Interviewer: The target is Protease II from Enterobacteriaceae.

Target sequence: MGGMAITPDNTIMALAEDFLSRRQYGIRFRNLETGNWYPELLDNVEPSFVWANDSWTFYYVRKHPVTLLPYQVWRHAIGTPASQDKLIYEKKTIPITSACIKRPRSTM

Starting binder sequence: SLNTENAIALLRAVARFMIEDGDFDGFDDFKAEIIKAATGSEDDELVAEVLDEFIKILEEAMREQRERQQ

Modelled complex:
């Protein structure tokens, strides 16, 4: 288990662990009033995060997909797809991704 | 509160990103977002406390950067 945080109103638990068995942490959320899990998965994360006081907004740190170093901060609204998350900050000096990275082609 | 301490810890992490970048553009926007979200308050006293702590971090980082790069 990589980490856990509960909302200020004690209704939602964020759980960071290796859900995909690839030594890459993901974050899932559990509604503590119903016992049910929210459907979204935040992937490729550091276990560094903070709940907003509204108990519905969640800030977390993502790792660069190649270097695996922390480089971004994101905002997530509980119960929404992770694809709708808002990028709040991105580190500008990340490892060069062209000739120095072992990827034959870019898909971005 | 613990949530305020978490917010300050996140601000410190981003400050270290900016030190490594040598560029502090966007920090004011990021700081305002995190403070408002994490505290639920726009209280000038709380904002001032976070600003004071962050200014100290930046001043130390700028001094260290100047010494190491030149």
């Amino acid at each position: 288990m990589g980490g856990m945080a509960i909302t200020p109103d004690n209704t939602i638990m964020a759980l960071a662990e290796d859900f995909l068995s690839r030594r890459q942490y993901g974050i899932r959320f559990r509604n503590l009033e119903t016992g049910n899990w929210y459907p979204e998965l935040l992937d490729n994360v550091e276990p560094s995060f903070v709940w907003a006081n509204d108990s519905w907004t969640f800030y977390y740190v993502r790792k660069h997909p190649v270097t695996l170093l922390p480089y971004q901060v994101w905002r997530h609204a509980i119960g929404t797809p992770a694809s709708q998350d808002k990028l709040i900050y991105e580190k500008k000096t990340i490892p060069i991704t062209s000739a120095c990275i072992k990827r034959p082609r870019s898909t971005m | 509160s613990l949530n305020t301490e978490n917010a300050i810890a996140l601000l410190r992490a981003v400050a270290r990103f900016m030190i490594e970048d040598g560029d502090f553009d966007g920090f004011d926007d990021f700081k305002a977002e995190i403070i408002k979200a994490a505290t639920g308050s726009e209280d000038d006293e709380l904002v001032a406390e976070v600003l004071d702590e962050f200014i100290k971090i930046l001043e130390e980082a700028m001094r260290e950067q100047r010494e190491r790069q030149q």

Designer: Every structure and outcome here is a computed prediction, and none rests on a measurement.

Interviewer: What does the binder mutation N6L do?

Designer: Predicted binding is weaker. N6, in the binder's first helix, rests against target V50, and with leucine there the binder has no reliable modelled pose. Leucine might seem a natural partner for valine, so the polar amide may supply something that this contact alone doesn't reveal. The starting design remains the baseline.

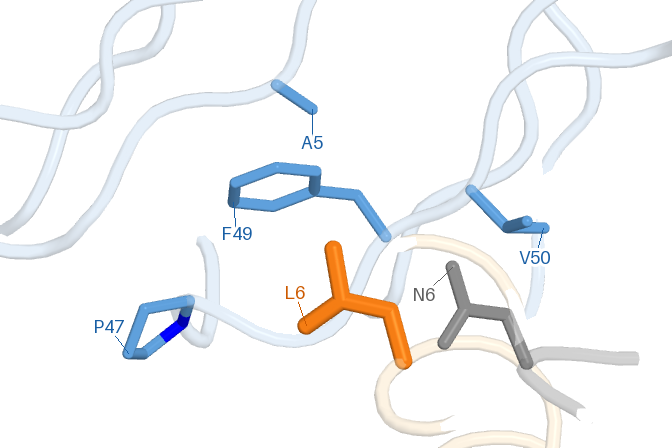
Binder mutation N6L is shown near target A5, F49 and V50, with the old side chain gray, the new one orange and target residues blue. The close-ups each come from a single predicted structure, whose polar contacts are dashed; the text counts only contacts that most of the models share.

Interviewer: How about V14W, D21N, A37L and A38N together?

Designer: That candidate comes out behind in the prediction and is dropped. In the baseline, binder V14 touches target Y89, and binder D21 hydrogen-bonds to target K92 and T93. In the second helix, A37 sits against target A52 and Y59, while A38 grazes target N53. The candidate cannot be placed with confidence. Added bulk or the lost charge could be responsible, but no mutation can be singled out.

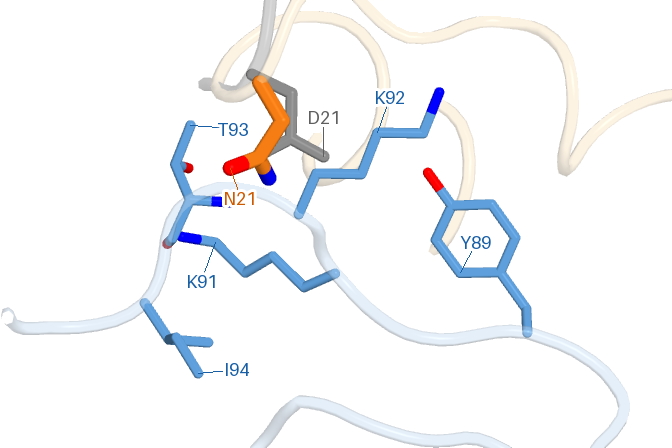
D21N is overlaid on the baseline pose near target Y89, K91, K92 and T93.

Interviewer: What happens with E33F?

Designer: It is disfavored by the calculation, so E33 stays. This second-helix glutamate hydrogen-bonds to target Y59 and forms a salt bridge with target R75. Phenylalanine can do neither, which may be why no dependable pose emerges.

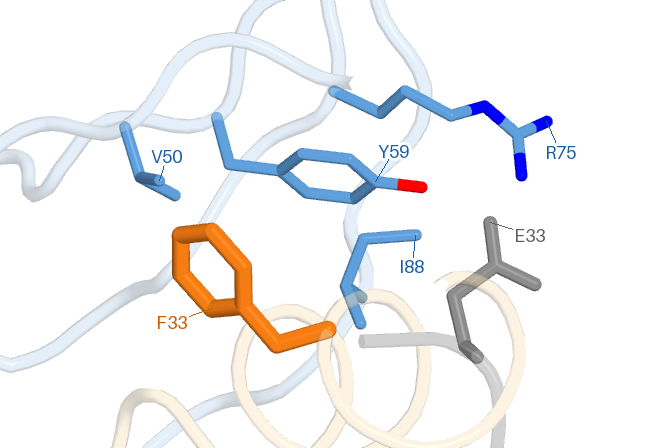
E33F is overlaid on the baseline pose beside target Y59, R75 and I88.

Interviewer: And M18F with A38F?

Designer: Predicted binding is much stronger, and both enter the baseline. In the first helix, F18 lies against target Y89, as methionine does. In the second, A38 only brushes target N53, whereas F38 reaches target V50. Binder S41 gains contact with target N53, though binder V14, F30 and I34 lose some packing. Covering a hydrophobic valine with a ring plausibly helps, but the credit belongs to the pair.

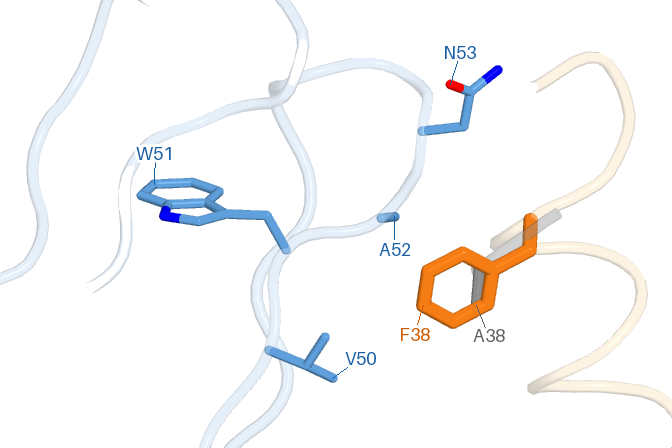
A38F is shown with target V50, W51, A52 and N53.

Interviewer: On that baseline, what does E33I do?

Designer: Predicted binding is sharply reduced, and the mutation is discarded. Binder E33 leans on target Y59 and I88 while hydrogen-bonding to that tyrosine and pairing with target R75. Isoleucine offers only a nonpolar surface, and the binder's placement becomes uncertain, perhaps for lack of the acidic group.

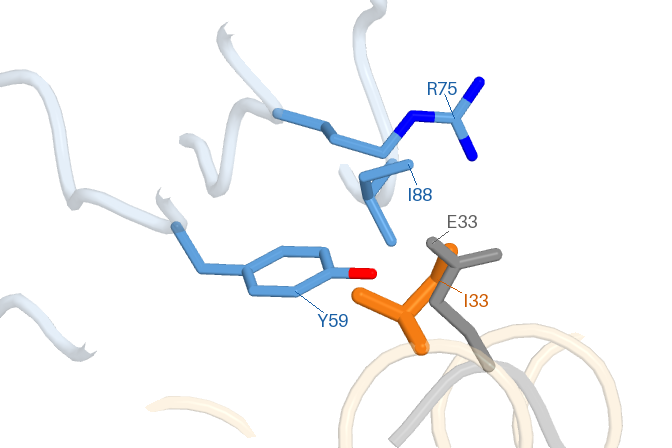
E33I is superimposed on the baseline pose near target Y59, R75 and I88.

Interviewer: How does L10F fare?

Designer: It comes out ahead in the prediction and is carried forward. From the first helix, L10 only skims target S48, V50, Y59 and V61. F10 settles against all of them, plus target F49, Y60 and V73. Binder V14 and F17 also gain contact with target V73, although binder D21 loses a salt bridge to target K91. The larger ring appears to fill a mostly hydrophobic patch across the target's strands.

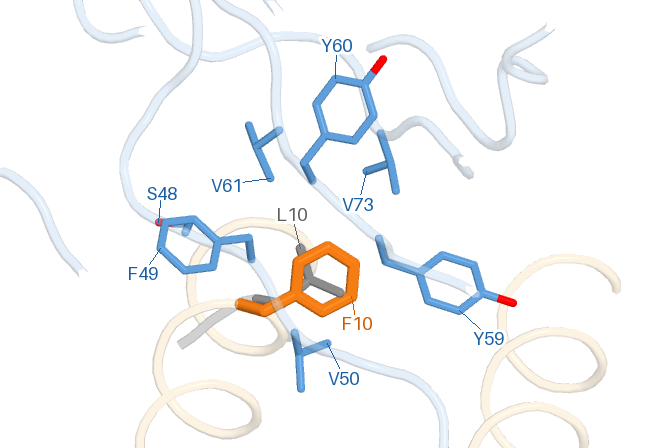
L10F is shown among target S48, F49, V50, Y59, Y60, V61 and V73.

Interviewer: What about D23Y?

Designer: It is computed to be unfavorable, so the baseline keeps D23. This loop aspartate lightly touches target K92. Tyrosine makes fuller contact with target K92 and T93, but binder D25 loses its backbone hydrogen bond to that lysine, and binder F10 loses target S48. The new packing may not repay those losses, or the removal of a negative charge near a positive one.

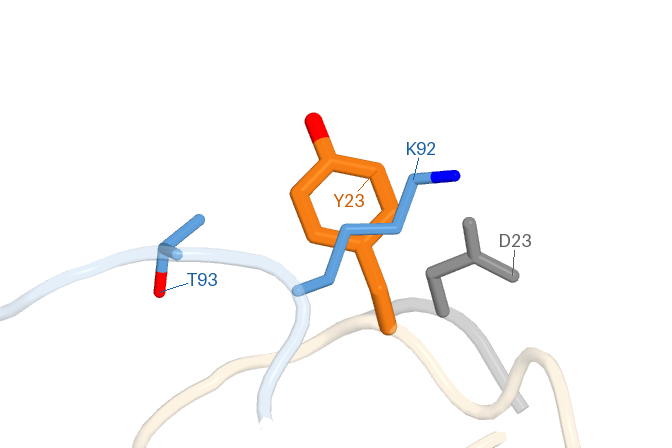
D23Y is shown beside target K92 and T93.

Interviewer: And E20W?

Designer: Predicted binding is reduced, and E20 is retained. This first-helix glutamate lies along target K91 and forms a salt bridge with it. Tryptophan merely grazes target K91 and R103, and the backbone bond between binder D25 and target K92 disappears. A charge partner seems to suit this spot better than a large ring.

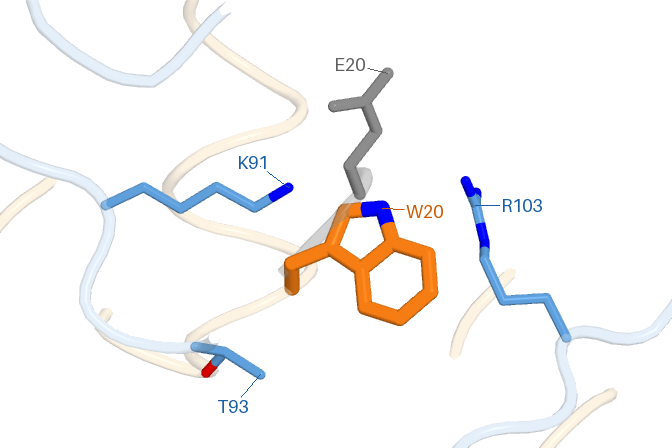
E20W appears near target K91, T93 and R103, with the old binder laid onto the new pose.

Interviewer: What comes of combining L2F, F17S, F18L and E33M?

Designer: The candidate falls far behind in the prediction, and none is kept. In the baseline, binder L2 touches target M4, binder F17 spans a patch including target P70, V73 and Y89, and binder F18 also meets that tyrosine. The candidate has no trustworthy pose. Removing rings and the salt bridge from binder E33 to target R75 could each hurt, but the effects cannot be separated.

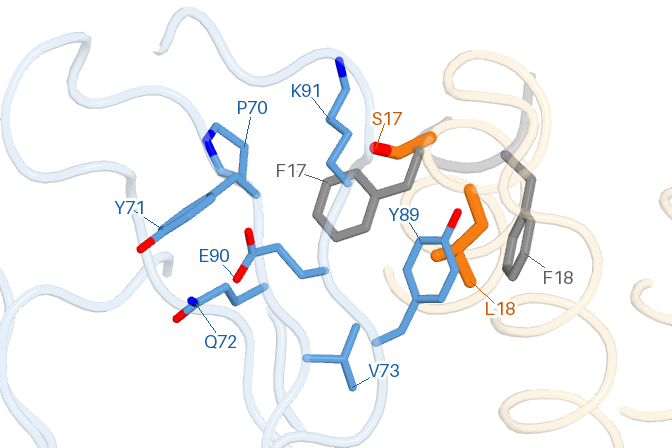
F17S and F18L are overlaid on the baseline pose near target P70, Y71, V73 and Y89.

Interviewer: How about E20Y with D21Q?

Designer: The pair is strongly disfavored by the calculation and is set aside. Binder E20 pairs with target K91, while binder D21 hydrogen-bonds to target Y89 and T93 and to the backbone of target K92 and T93. With both replaced, the pose is uncertain. This lysine-bearing target loop probably prefers acidic neighbors, though each mutation's share is unknown.

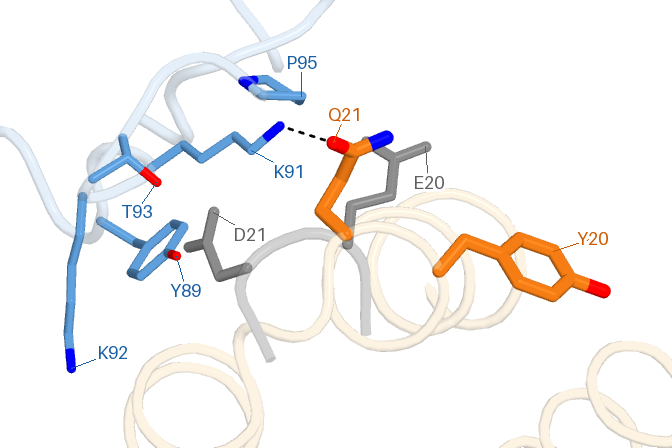
D21Q and E20Y are shown with target Y89, K91, K92 and T93.

Interviewer: What does F38I do?

Designer: Predicted binding is weaker, so F38 stays. Isoleucine still contacts target V50, but binder E33 loses its packing against target Y59 and I88, and binder D25 loses its backbone bond to target K92. The ring may help seat the binder in a way the smaller, branched side chain doesn't.

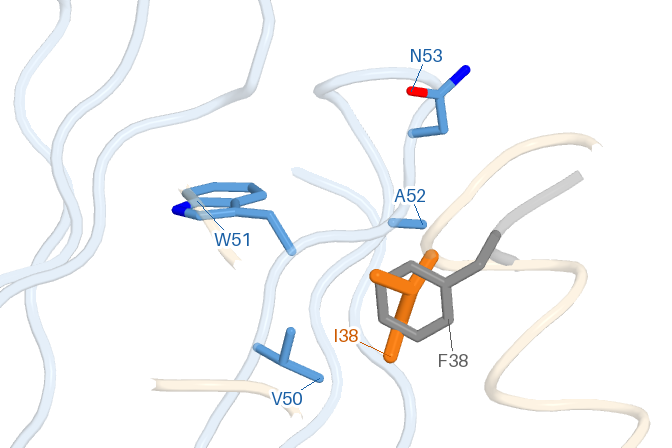
F38I is shown beside target V50, W51, A52 and N53.

Interviewer: And N3L?

Designer: It comes out behind in the prediction and isn't adopted. N3, near the start of the first helix, brushes target I6, P8, V50 and W51, while leucine makes no lasting contact. In the starting design this asparagine hydrogen-bonds to the target backbone, so a polar group may be useful, but such light contacts explain little.

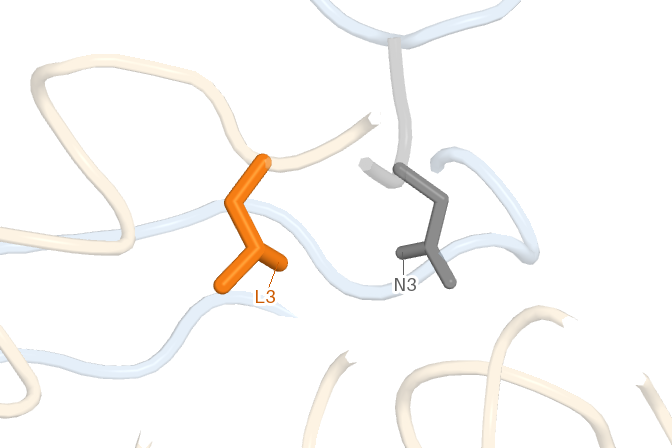
N3L is shown with the old binder laid onto the new pose and no target residue close enough to draw.

Interviewer: What does E33F do on the present baseline?

Designer: Predicted binding is much weaker, and glutamate stays. Phenylalanine preserves the packing against target Y59 and I88 but gives up the hydrogen bond and the salt bridge. Binder F38 gains contact with target A52 and binder S41 bonds to target N53, while binder D25 loses its bond to target K92. Packing alone apparently cannot replace the acidic group.

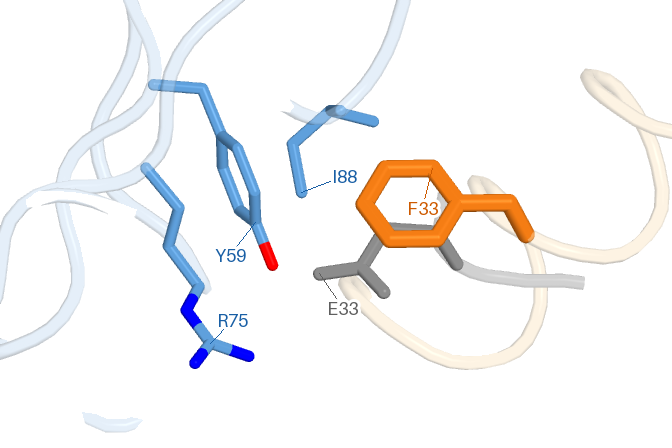
E33F is shown with target Y59, R75 and I88.

Interviewer: What about V14A, F17L, I34M and Q69R together?

Designer: The calculation favors this candidate, which becomes the baseline. The first-helix side chains shrink: A14 only skims target V73, where valine sits snugly, and L17 keeps target P70, Y71, Q72 and Y89 while releasing target V61, V73 and K91. In the second helix, M34 reaches target Y59, where isoleucine has no steady contact. Position 69, in the third helix, makes no lasting contact either way.

Binder D21 regains its salt bridge to target K91, and binder D23 hydrogen-bonds to target Y89, though binder D25 loses its bond to target K92 and binder E33 loses target I88. Smaller side chains may let the acidic stretch settle differently, but no single mutation earns the credit.

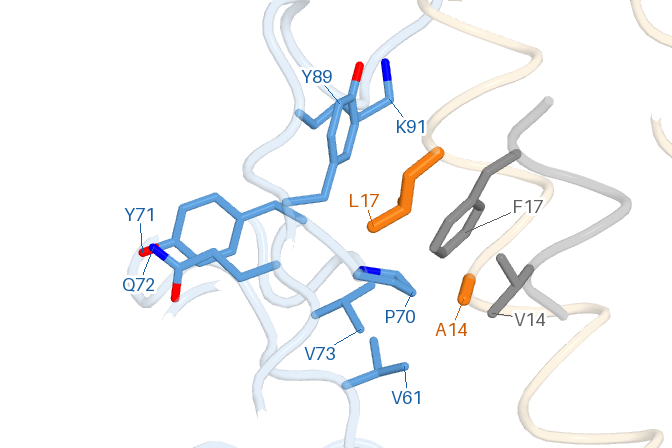
F17L and V14A are shown near target V61, P70, Y71, Q72, V73 and Y89.

Interviewer: How does E33Q fare?

Designer: It is computed to be unfavorable and is left out. Glutamine is about the size of glutamate but neutral, and it only grazes target Y59, R75 and I88, without the hydrogen bond or salt bridge. Binder A14 and F30 gain packing on target V73 and I88, respectively. The close match in shape suggests that charge is what matters.

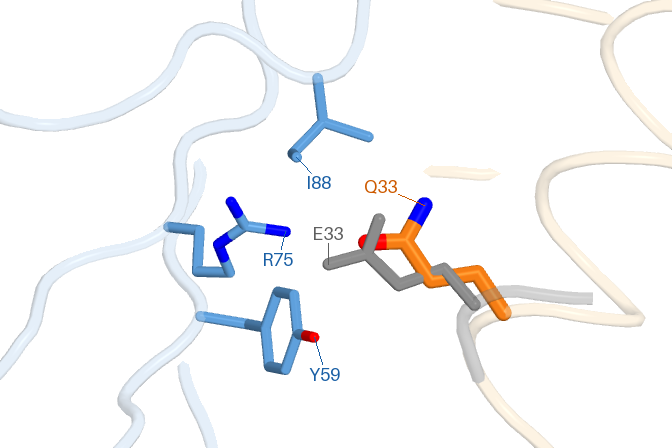
E33Q is shown beside target Y59, R75 and I88.

Interviewer: And N6Q with A13L?

Designer: Predicted binding is reduced, so neither first-helix mutation is kept. Binder Q6 preserves the hydrogen bond to the backbone of target M4 but shifts its packing from target V50 to A5. Binder L13 presses against target E46, V61 and P70, where alanine hardly reaches the target. Meanwhile binder L2 loses target M4, and binder F10 loses target S48. The longer side chains may gain contacts at their neighbors' expense.

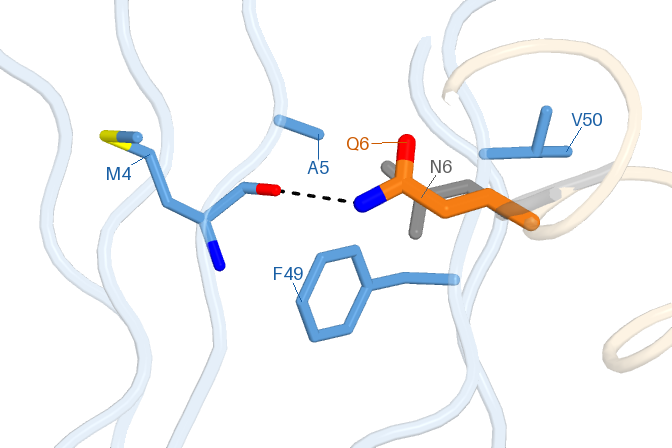
N6Q is shown with target M4, A5, F49 and V50.

Interviewer: What does G22L do?

Designer: Predicted binding is improved, and L22 joins the baseline. Neither glycine nor leucine at this loop position holds any steady contact with the target, so the contacts don't explain the result. Leucine might restrict the backbone between binder D21 and D23, but that is conjecture.

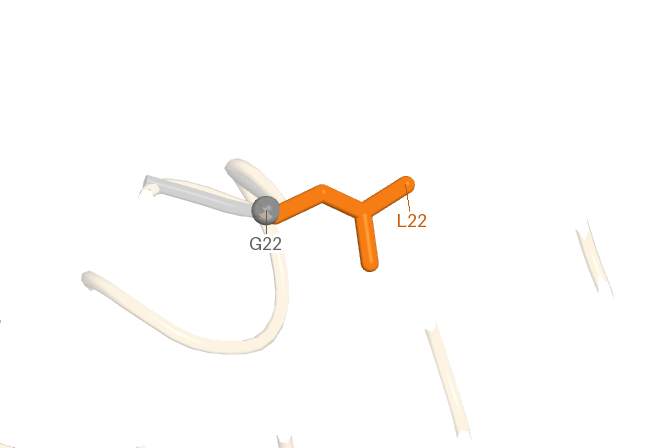
G22L is shown with no target residue near enough to draw.

Interviewer: And E33D?

Designer: Predicted binding is essentially unchanged, and the baseline keeps E33. The shorter aspartate loses the hydrogen bond to target Y59 and the salt bridge to target R75. It just brushes target I88, against which binder F30 now packs. Since every neutral replacement is disfavored, negative charge in this area may matter more than those exact bonds.

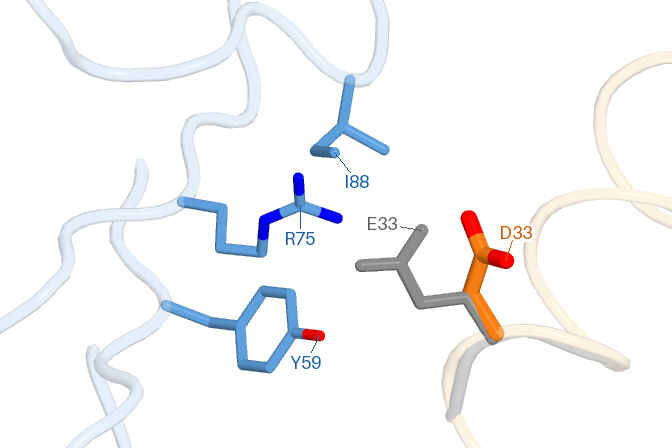
E33D is shown near target Y59, R75 and I88.

Interviewer: Which design is best overall?

Designer: The one carrying L10F, V14A, F17L, M18F, G22L, I34M, A38F and Q69R. It comes out far ahead of the start in the prediction, with a confidently modelled interface.

Its sequence is: SLNTENAIAFLRAAARLFIEDLDFDGFDDFKAEMIKAFTGSEDDELVAEVLDEFIKILEEAMREQRERRQ

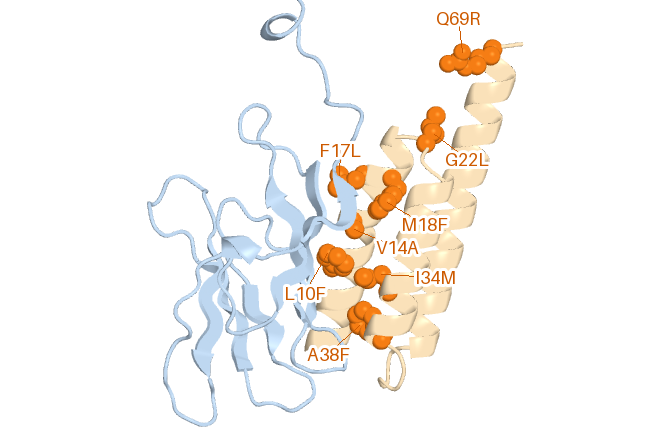
The whole final complex is shown with the target pale blue, the binder pale orange and side chains that differ from the start as orange spheres.

Interviewer: So what does this target want from a binder?

Designer: The predictions favor a hydrophobic center with polar and acidic edges. Binder F10 covers the target's strands around V50, Y59, V61 and V73, and binder F38 also meets target V50. At both positions, phenylalanine is preferred to the aliphatic alternative tried. Binder L17 and F18 against target Y89, and binder M34 and A37 against target Y59, extend that surface, though their individual contributions aren't isolated.

At the edges, the predictions favor acids at binder 20, 21 and 23, facing target K91 and K92, and glutamate or aspartate at binder 33, near target R75. Asparagines at binder 3 and 6 hydrogen-bond to the target backbone, and leucine is preferred to glycine at binder 22. They disfavor leucine in place of those asparagines, a neutral residue at binder 33, and aromatic rings in place of the acids, even where the ring adds packing.